Interviewer: Which surface does the binder cover? The target is an RNA-binding S4 domain-containing protein from Verrucomicrobiota, possibly just one domain of it.

Target sequence: MANPNASSEPREVAVREVPIELCQFIKFGGLAESGGAAKQLVAEGGVLLNGALETRKRKQLVAGDRVTIAGQTIVVKVG

Starting nanobody sequence: QVQLQESGGGLVQAGGSLRLSCAASAADFSSLNVGWYRQAPGKERAAAAAATKRGITNAADSVKGRFTISRDNAKNTVYLQMNSLKPEDTAVYYCAAKSSSTVYFDYWGQGTQVTVSS

Modelled complex:
């Protein structure tokens, strides 16, 4: 039987290159339907970057950075 | 304008619990995004937990599973339930608020001290 905590394990999301902006990555990783929705989520305080609250929508991410929204985590992978 | 006042801080033994409250004076509290920040001695102030105006909540990794933010819009109040407290949680805790149009939290309470003894 699946452990509920295991469902929160991070998903790697491949991007062509870094840096990539936080709001772009959220949209690219499928955690927001549009760039506008991603920006709103960040601005409202709904996003953790590497376990810490991040409200800057243009924060730049590098490989290995982890973004968490509502218990779901995606990780930047180049390639 | 927004004014915030924290209460509920104090001394507690490790493993214990505390509930912090933040009373807000605001014309439209339900439109604000809210959070609890803390500043430990010698460290930068950092968010412990936040709640968006639409009810999305989060907690920093260091307190995940132990701290829960909640809000009561009818009472213009933000809460922080702190369980399984550790000495590392010793800090001044600040209630904070922002509109969605600003980048940073810009309304702050004066802070309440939480001290966790071993």
């Amino acid at each position: 039987m699946a452990n509920p905590n295991a469902s929160s394990e991070p998903r790697e999301v491949a991007v062509r290159e870094v840096p990539i902006e936080l709001c772009q990555f959220i949209k690219f990783g499928g955690l927001a339907e549009s760039g506008g929705a991603a920006k709103q989520l960040v601005a409202e305080g709904g996003v953790l970057l590497n376990g810490a609250l991040e409200t800057r929508k243009r924060k730049q991410l590098v490989a290995g950075d982890r973004v968490t929204i509502a218990g779901q985590t995606i990780v930047v992978k180049v390639g | 304008q927004v004014q915030l006042q924290e209460s509920g801080g104090g001394l507690v033994q490790a493993g214990g619990s505390l509930r912090l409250s933040c009373a807000a004076s605001a014309a439209d509290f339900s439109s604000l995004n809210v959070g609890w920040y803390r500043q430990a001695p010698g460290k930068e102030r950092a968010a412990a937990a936040a709640a968006t105006k639409r009810g999305i909540t989060n907690a920093a990794d260091s307190v995940k599973g132990r701290f829960t933010i909640s809000r009561d819009n009818a009472k213009n109040t933000v809460y922080l339930q702190m369980n399984s407290l550790k000495p590392e949680d010793t800090a001044v805790y600040y209630c904070a608020a922002k509109s969605s149009s600003t980048v940073y939290f810009d309304y702050w309470g004066q802070g309440t001290q939480v001290t966790v003894s071993s």

Designer: It covers a helical stretch from Q40 to E44 and the loops that follow, out to R56. That surface offers an acidic E44, two glycines, G45 and G46, and two leucines, L48 and L53. Numbering is sequential along each chain, rather than by an antibody scheme. All the structures and binding outcomes here are calculated, with none measured.

Interviewer: The first trial is D106Q, in the binder's CDR3. What happens?

Designer: Predicted affinity decreases sharply. D106 makes no lasting contact with the target, yet with glutamine there the binder has no reliable placement. The contacts don't explain this.

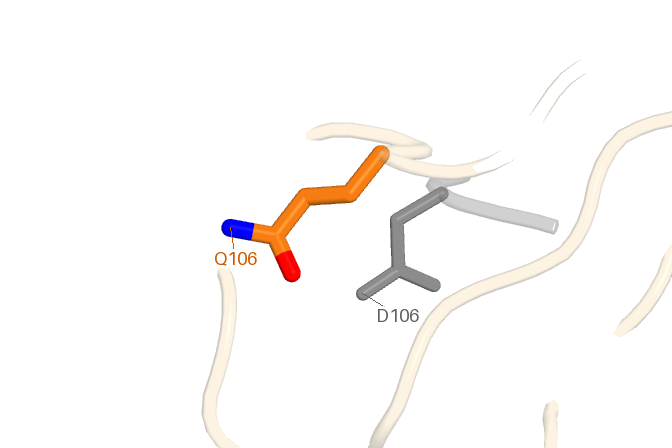
D106Q, with the old side chain gray and the new one orange; target residues, blue in these close-ups, are too distant to appear here. Dashes in these pictures mark polar contacts in a single prediction; a bond that most other predictions lack is treated as absent in the text.

Interviewer: What about I56V+S100G, in CDR2 and CDR3?

Designer: It scores far below the start, which remains the working design. The binder's I56 only grazes target L41 and G46, and its S100 brushes A43 and E44. Both substitutions trim side chains, and glycine may loosen the loop. The binding arrangement becomes uncertain, but neither can be singled out.

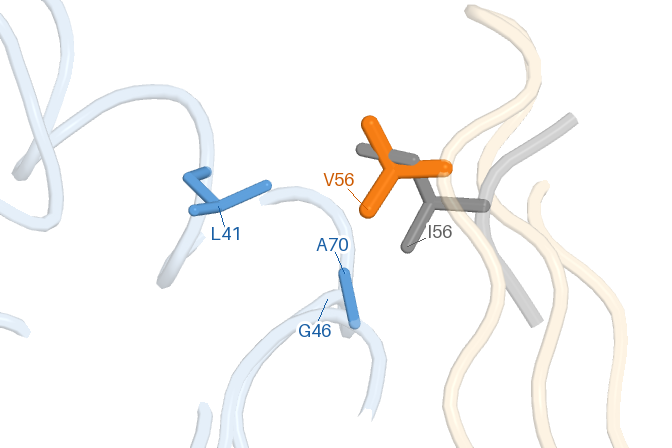
I56V with target L41, G46 and A70.

Interviewer: How does V103Y fare?

Designer: Predicted affinity decreases steeply. The binder's V103 rests against target R56 and hydrogen-bonds to T55 through its backbone. Tyrosine has the same backbone groups, but no convincing complex emerges, so its ring may disturb how CDR3 sits.

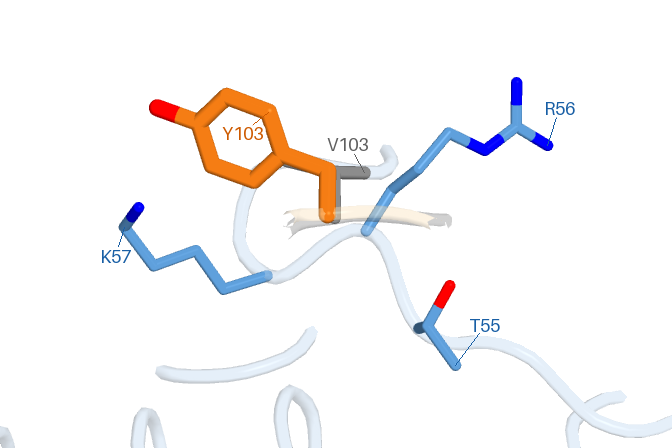
V103Y, overlaid on the earlier pose, with target T55, R56 and K57.

Interviewer: And R54Y+F105L?

Designer: That pair also scores far below the working design. In CDR2, R54 lies against target Q40 and forms a salt bridge with E44, while F105 in CDR3 leans on target L53. The substitutions remove a positive charge and an aromatic ring, and either loss could explain why the placement is now doubtful.

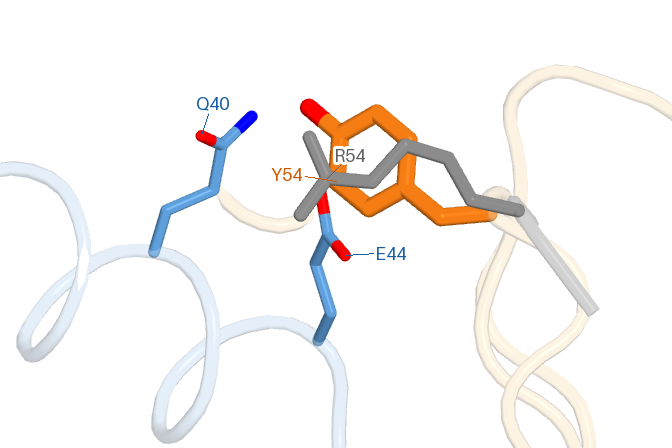
R54Y, overlaid on the earlier pose, with target Q40 and E44.

Interviewer: What does V103L do?

Designer: It brings a large decrease in predicted affinity. Leucine is hydrophobic like valine, but longer and branched farther from the backbone. Valine's contacts with target T55 and R56 give way to an unsettled complex, which suggests hydrophobicity alone is insufficient.

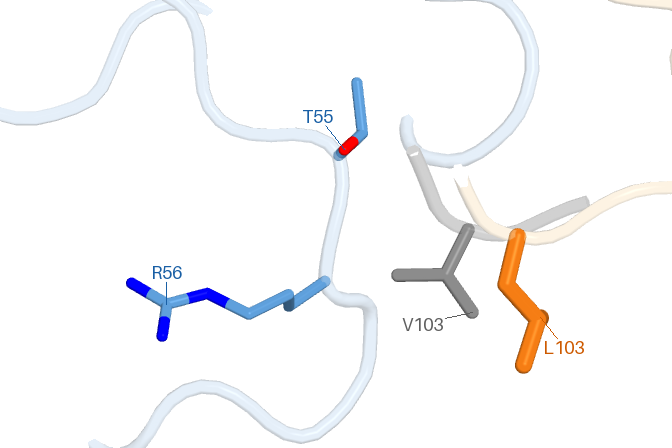
V103L, overlaid on the earlier pose, with target T55 and R56.

Interviewer: Next is Y104R+F105Y, two neighbors in CDR3.

Designer: Predicted affinity decreases greatly. The binder's Y104 lies against target R56, and F105 against L53, but the variant finds no dependable position. Arginine at 104 could repel R56, though the added hydroxyl at 105 isn't tested separately.

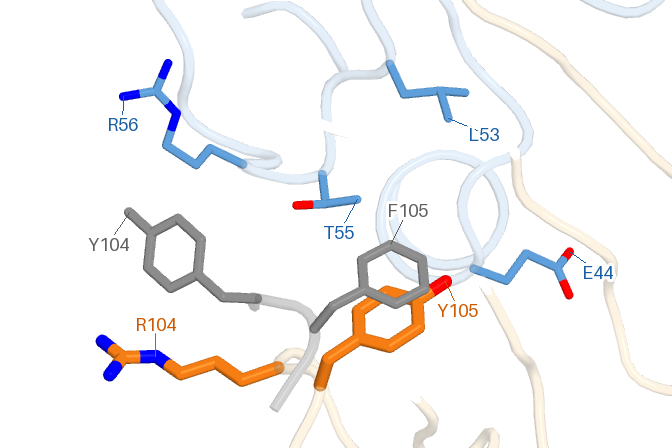
Y104R+F105Y with target E44, L53, T55 and R56.

Interviewer: What comes of N58I, in CDR2?

Designer: Predicted affinity increases, and this becomes the working design. The binder's N58 hydrogen-bonds to the backbone of target G45 and touches L48. Isoleucine gives up that bond and nestles against G46, L48 and L53, while the binder's A50 eases away from L53. Covering the two leucines with a nonpolar side chain seems worth more than the hydrogen bond.

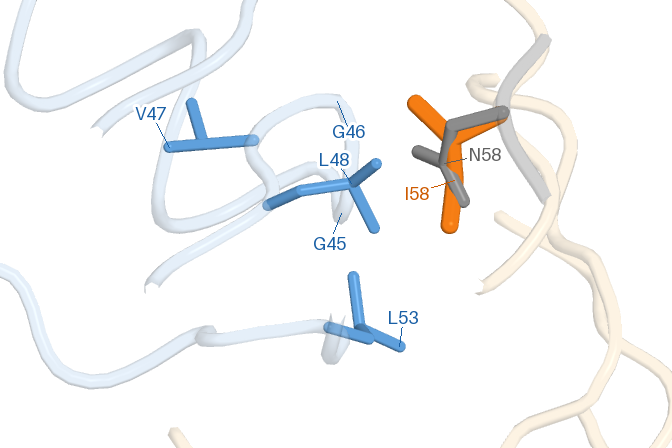
N58I with target G45, G46, V47, L48 and L53.

Interviewer: On that background, how does N33Q+R54K do?

Designer: It scores far below the working design. N33, in CDR1, touches target E44, and R54 now hydrogen-bonds to Q40 as well as pairing with E44. Glutamine keeps the amide and lysine keeps the charge, yet the docking becomes unreliable. Exact reach and shape may matter at one or both positions.

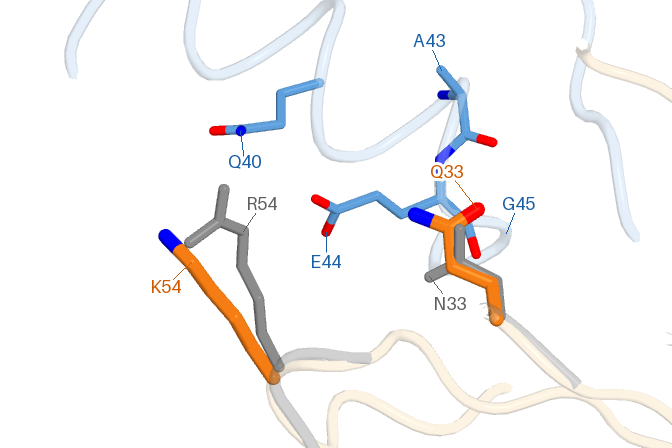
N33Q+R54K, overlaid on the earlier pose, with target Q40, A43, E44 and G45.

Interviewer: And A59V+Y104F?

Designer: There is a large decrease in predicted affinity. The binder's A59 just skims target L48, and Y104 rests on R56. One substitution adds bulk beside I58 and the other removes a hydroxyl. The old contacts don't reveal which leaves the complex so ill defined.

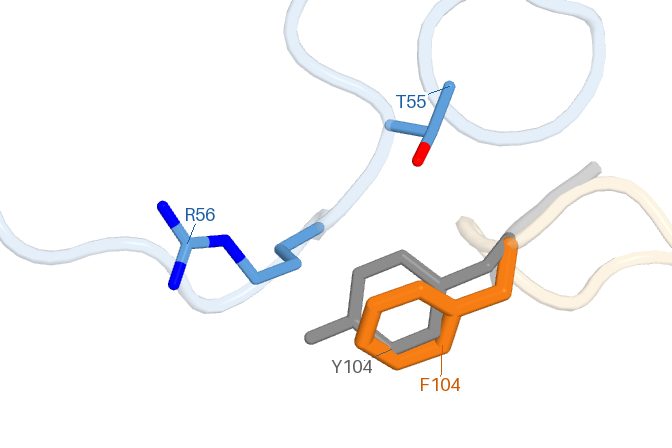
Y104F, overlaid on the earlier pose, with target T55 and R56.

Interviewer: Where does Y104Q+F105L land?

Designer: It scores far below the working design, with no trustworthy placement. The binder loses both rings, the one against target R56 and the one against L53. Aromatic faces suit arginine and leucine well, so losing them plausibly hurts, though their shares can't be separated.

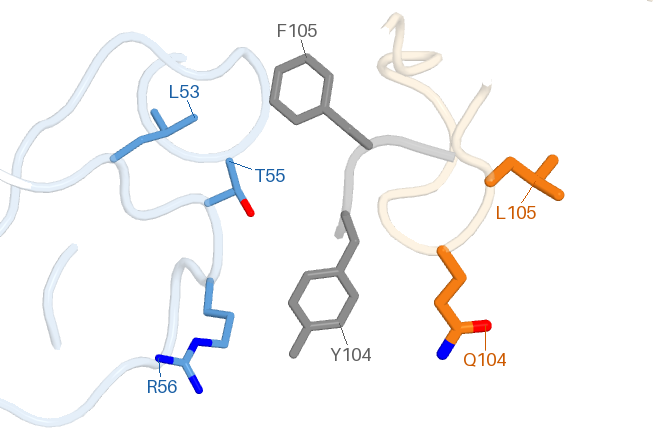
Y104Q+F105L, overlaid on the earlier pose, with target L53, T55 and R56.

Interviewer: What about N33D alone?

Designer: Predicted affinity decreases sharply. Aspartate is nearly the shape of asparagine, but it puts a negative charge where the binder touches target E44. Repulsion is a likely reason that no clear binding mode remains.

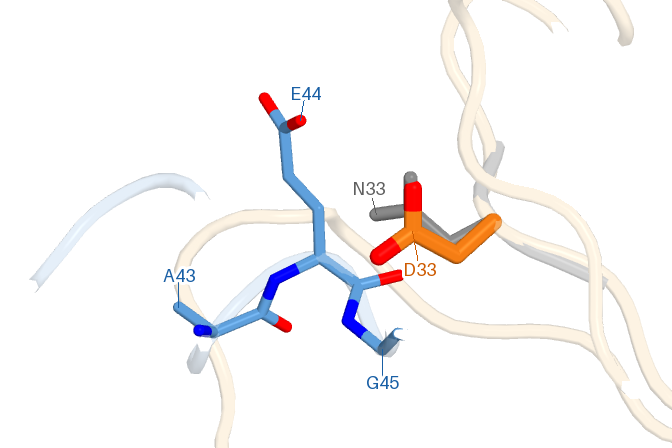
N33D, overlaid on the earlier pose, with target A43, E44 and G45.

Interviewer: How about A50H+Y104K?

Designer: This scores below the working design. In CDR2, A50 has only glancing contact with target G45 and L53, whereas histidine presses on both and hydrogen-bonds to the G45 backbone. The binder's I58 also reaches V47. But K104 has no steady partner where tyrosine meets R56, and F105 loses L53. The CDR3 losses appear to outweigh the CDR2 gains.

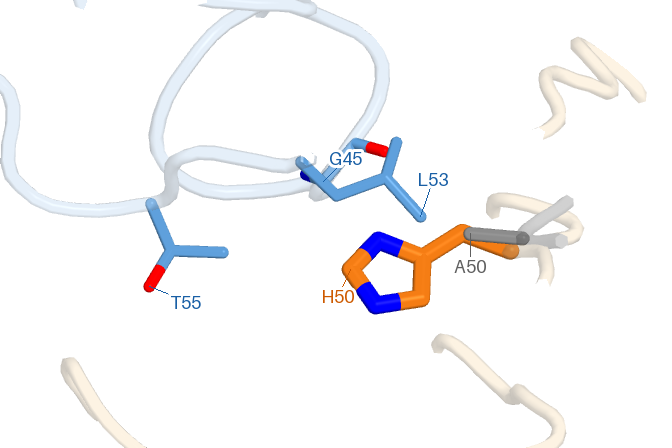
A50H with target G45, L53 and T55.

Interviewer: What does V103I give?

Designer: A steep decrease in predicted affinity. Isoleucine keeps valine's branching and adds just one carbon, yet the arrangement against target T55 and R56 is no longer dependable. With tyrosine and leucine, this suggests extra hydrophobic bulk is unwelcome, although the contacts don't show why.

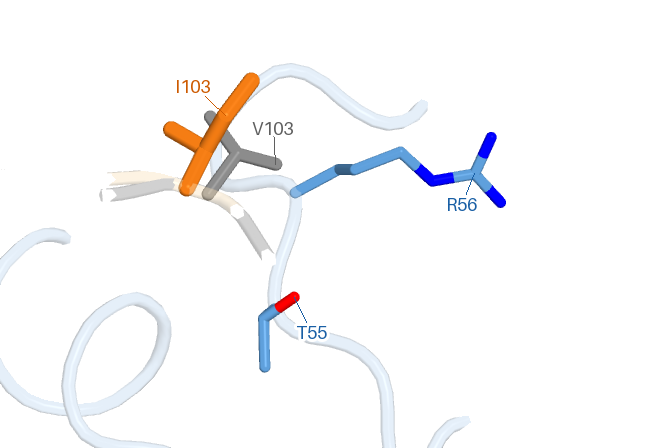
V103I, overlaid on the earlier pose, with target T55 and R56.

Interviewer: Then R54N+I58S, both in CDR2?

Designer: The pair scores far below the working design, and its position on the target is unclear. Asparagine cannot replace R54's salt bridge to target E44, and serine offers little to G46, L48 and L53, which I58 covers. Either loss could be costly.

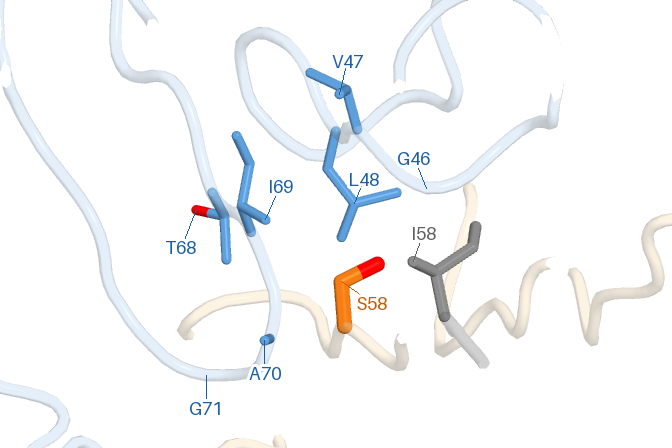
I58S with target G46, V47, L48 and T68 through G71.

Interviewer: And N33D+I58S?

Designer: Predicted affinity again decreases greatly, with no settled complex. An acid replaces the amide beside target E44, and a small polar side chain replaces the isoleucine over the leucines. N33D is already damaging alone, so this says little about serine.

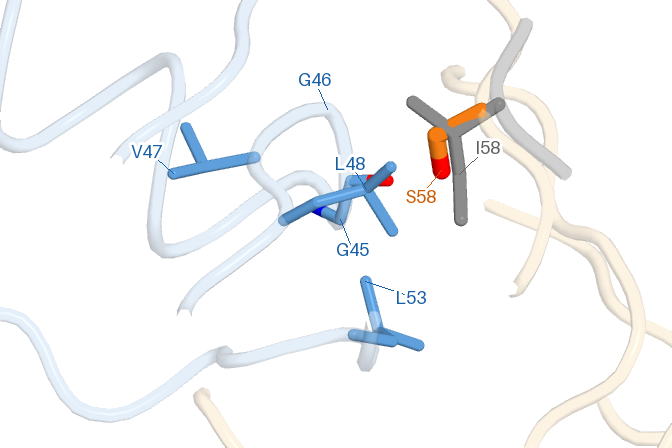
I58S, overlaid on the earlier pose, with target G45, G46, V47, L48 and L53.

Interviewer: What happens with V103E+F105Y?

Designer: Predicted affinity increases, and both substitutions join N58I in the working design. The binder's E103 keeps the backbone hydrogen bond to target T55 but loses valine's contact with R56. Y105 rests on L53 as phenylalanine does, and the binder's S100 gains a hydrogen bond to E44. Glutamate may suit the nearby positive charge of R56, but no salt bridge appears, and neither substitution can take the credit alone. The earlier Y104R+F105Y result now points more toward the arginine, though the backgrounds differ.

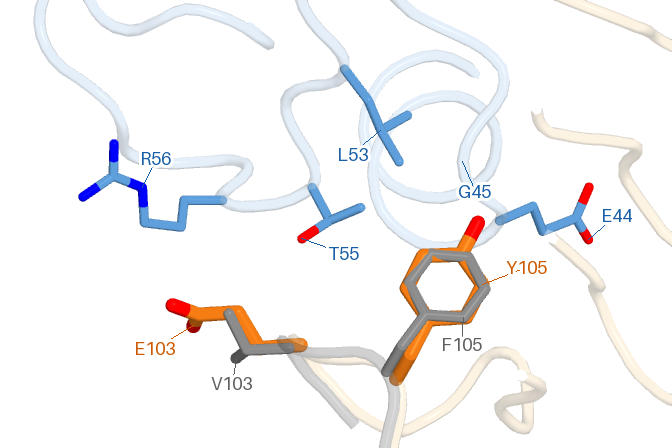
V103E+F105Y with target E44, G45, L53, T55 and R56.

Interviewer: How does S100D+T102V compare?

Designer: Predicted affinity is essentially unchanged, so the working design stays. The binder's S100 hydrogen-bonds to target E44, whereas aspartate places a like charge nearby, and R54 sits less snugly against E44. Position 102 only brushes target A43 with either side chain. The contacts don't explain why the like charges cost so little.

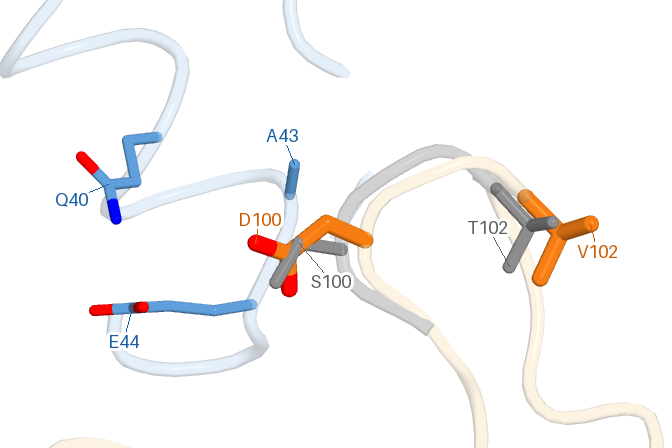
S100D+T102V with target Q40, A43 and E44.

Interviewer: And I58N+Y105L?

Designer: It scores far below the working design, with no credible placement. The binder's I58 covers target G46, L48 and L53, and Y105 also meets L53, so both substitutions alter the cover over that leucine. Asparagine is already known to be less favorable at 58, but the separate cost of L105 is unknown.

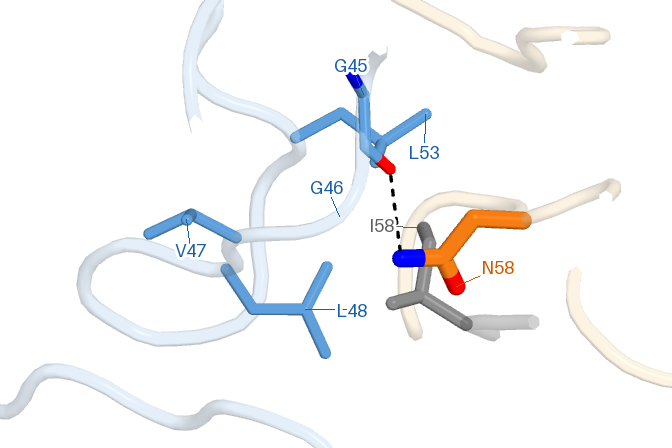
I58N with target G45, G46, V47, L48 and L53.

Interviewer: Which design comes out best overall?

Designer: The one carrying N58I+V103E+F105Y. It scores far above the start, although confidence in its predicted interface is only moderate.

Its sequence is: QVQLQESGGGLVQAGGSLRLSCAASAADFSSLNVGWYRQAPGKERAAAAAATKRGITIAADSVKGRFTISRDNAKNTVYLQMNSLKPEDTAVYYCAAKSSSTEYYDYWGQGTQVTVSS

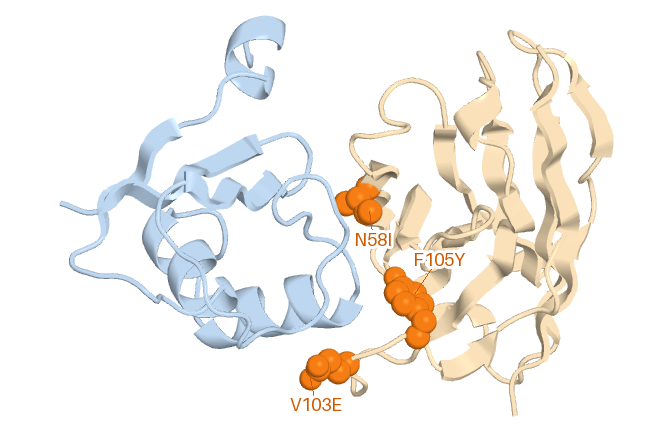
The final complex, with the target pale blue, the binder pale orange and the side chains that differ from the start as orange spheres.

Interviewer: So what does this target want from a binder?

Designer: The predictions favor nonpolar cover over target G46, L48 and L53. Isoleucine at binder position 58 has the clearest support, with A47, A50 and an aromatic ring at 105 also meeting L53. Around target E44, they favor a neutral N33 and the salt bridge from R54, while S100's hydrogen bond seems dispensable. They also favor Y104 against target R56, and E103 in combination with Y105. Hydrogen bonds involving backbone atoms complete the interface, from binder D61 to target G51, K98 to A43, and E103 to T55.

The predictions argue against an acid at 33, larger hydrophobic residues at 103, and D106Q, even though that position makes no steady contact. Every variant that replaces R54 or Y104, or puts leucine at 105, also scores below its working design. Those substitutions always come paired with another, so the case against each is less certain.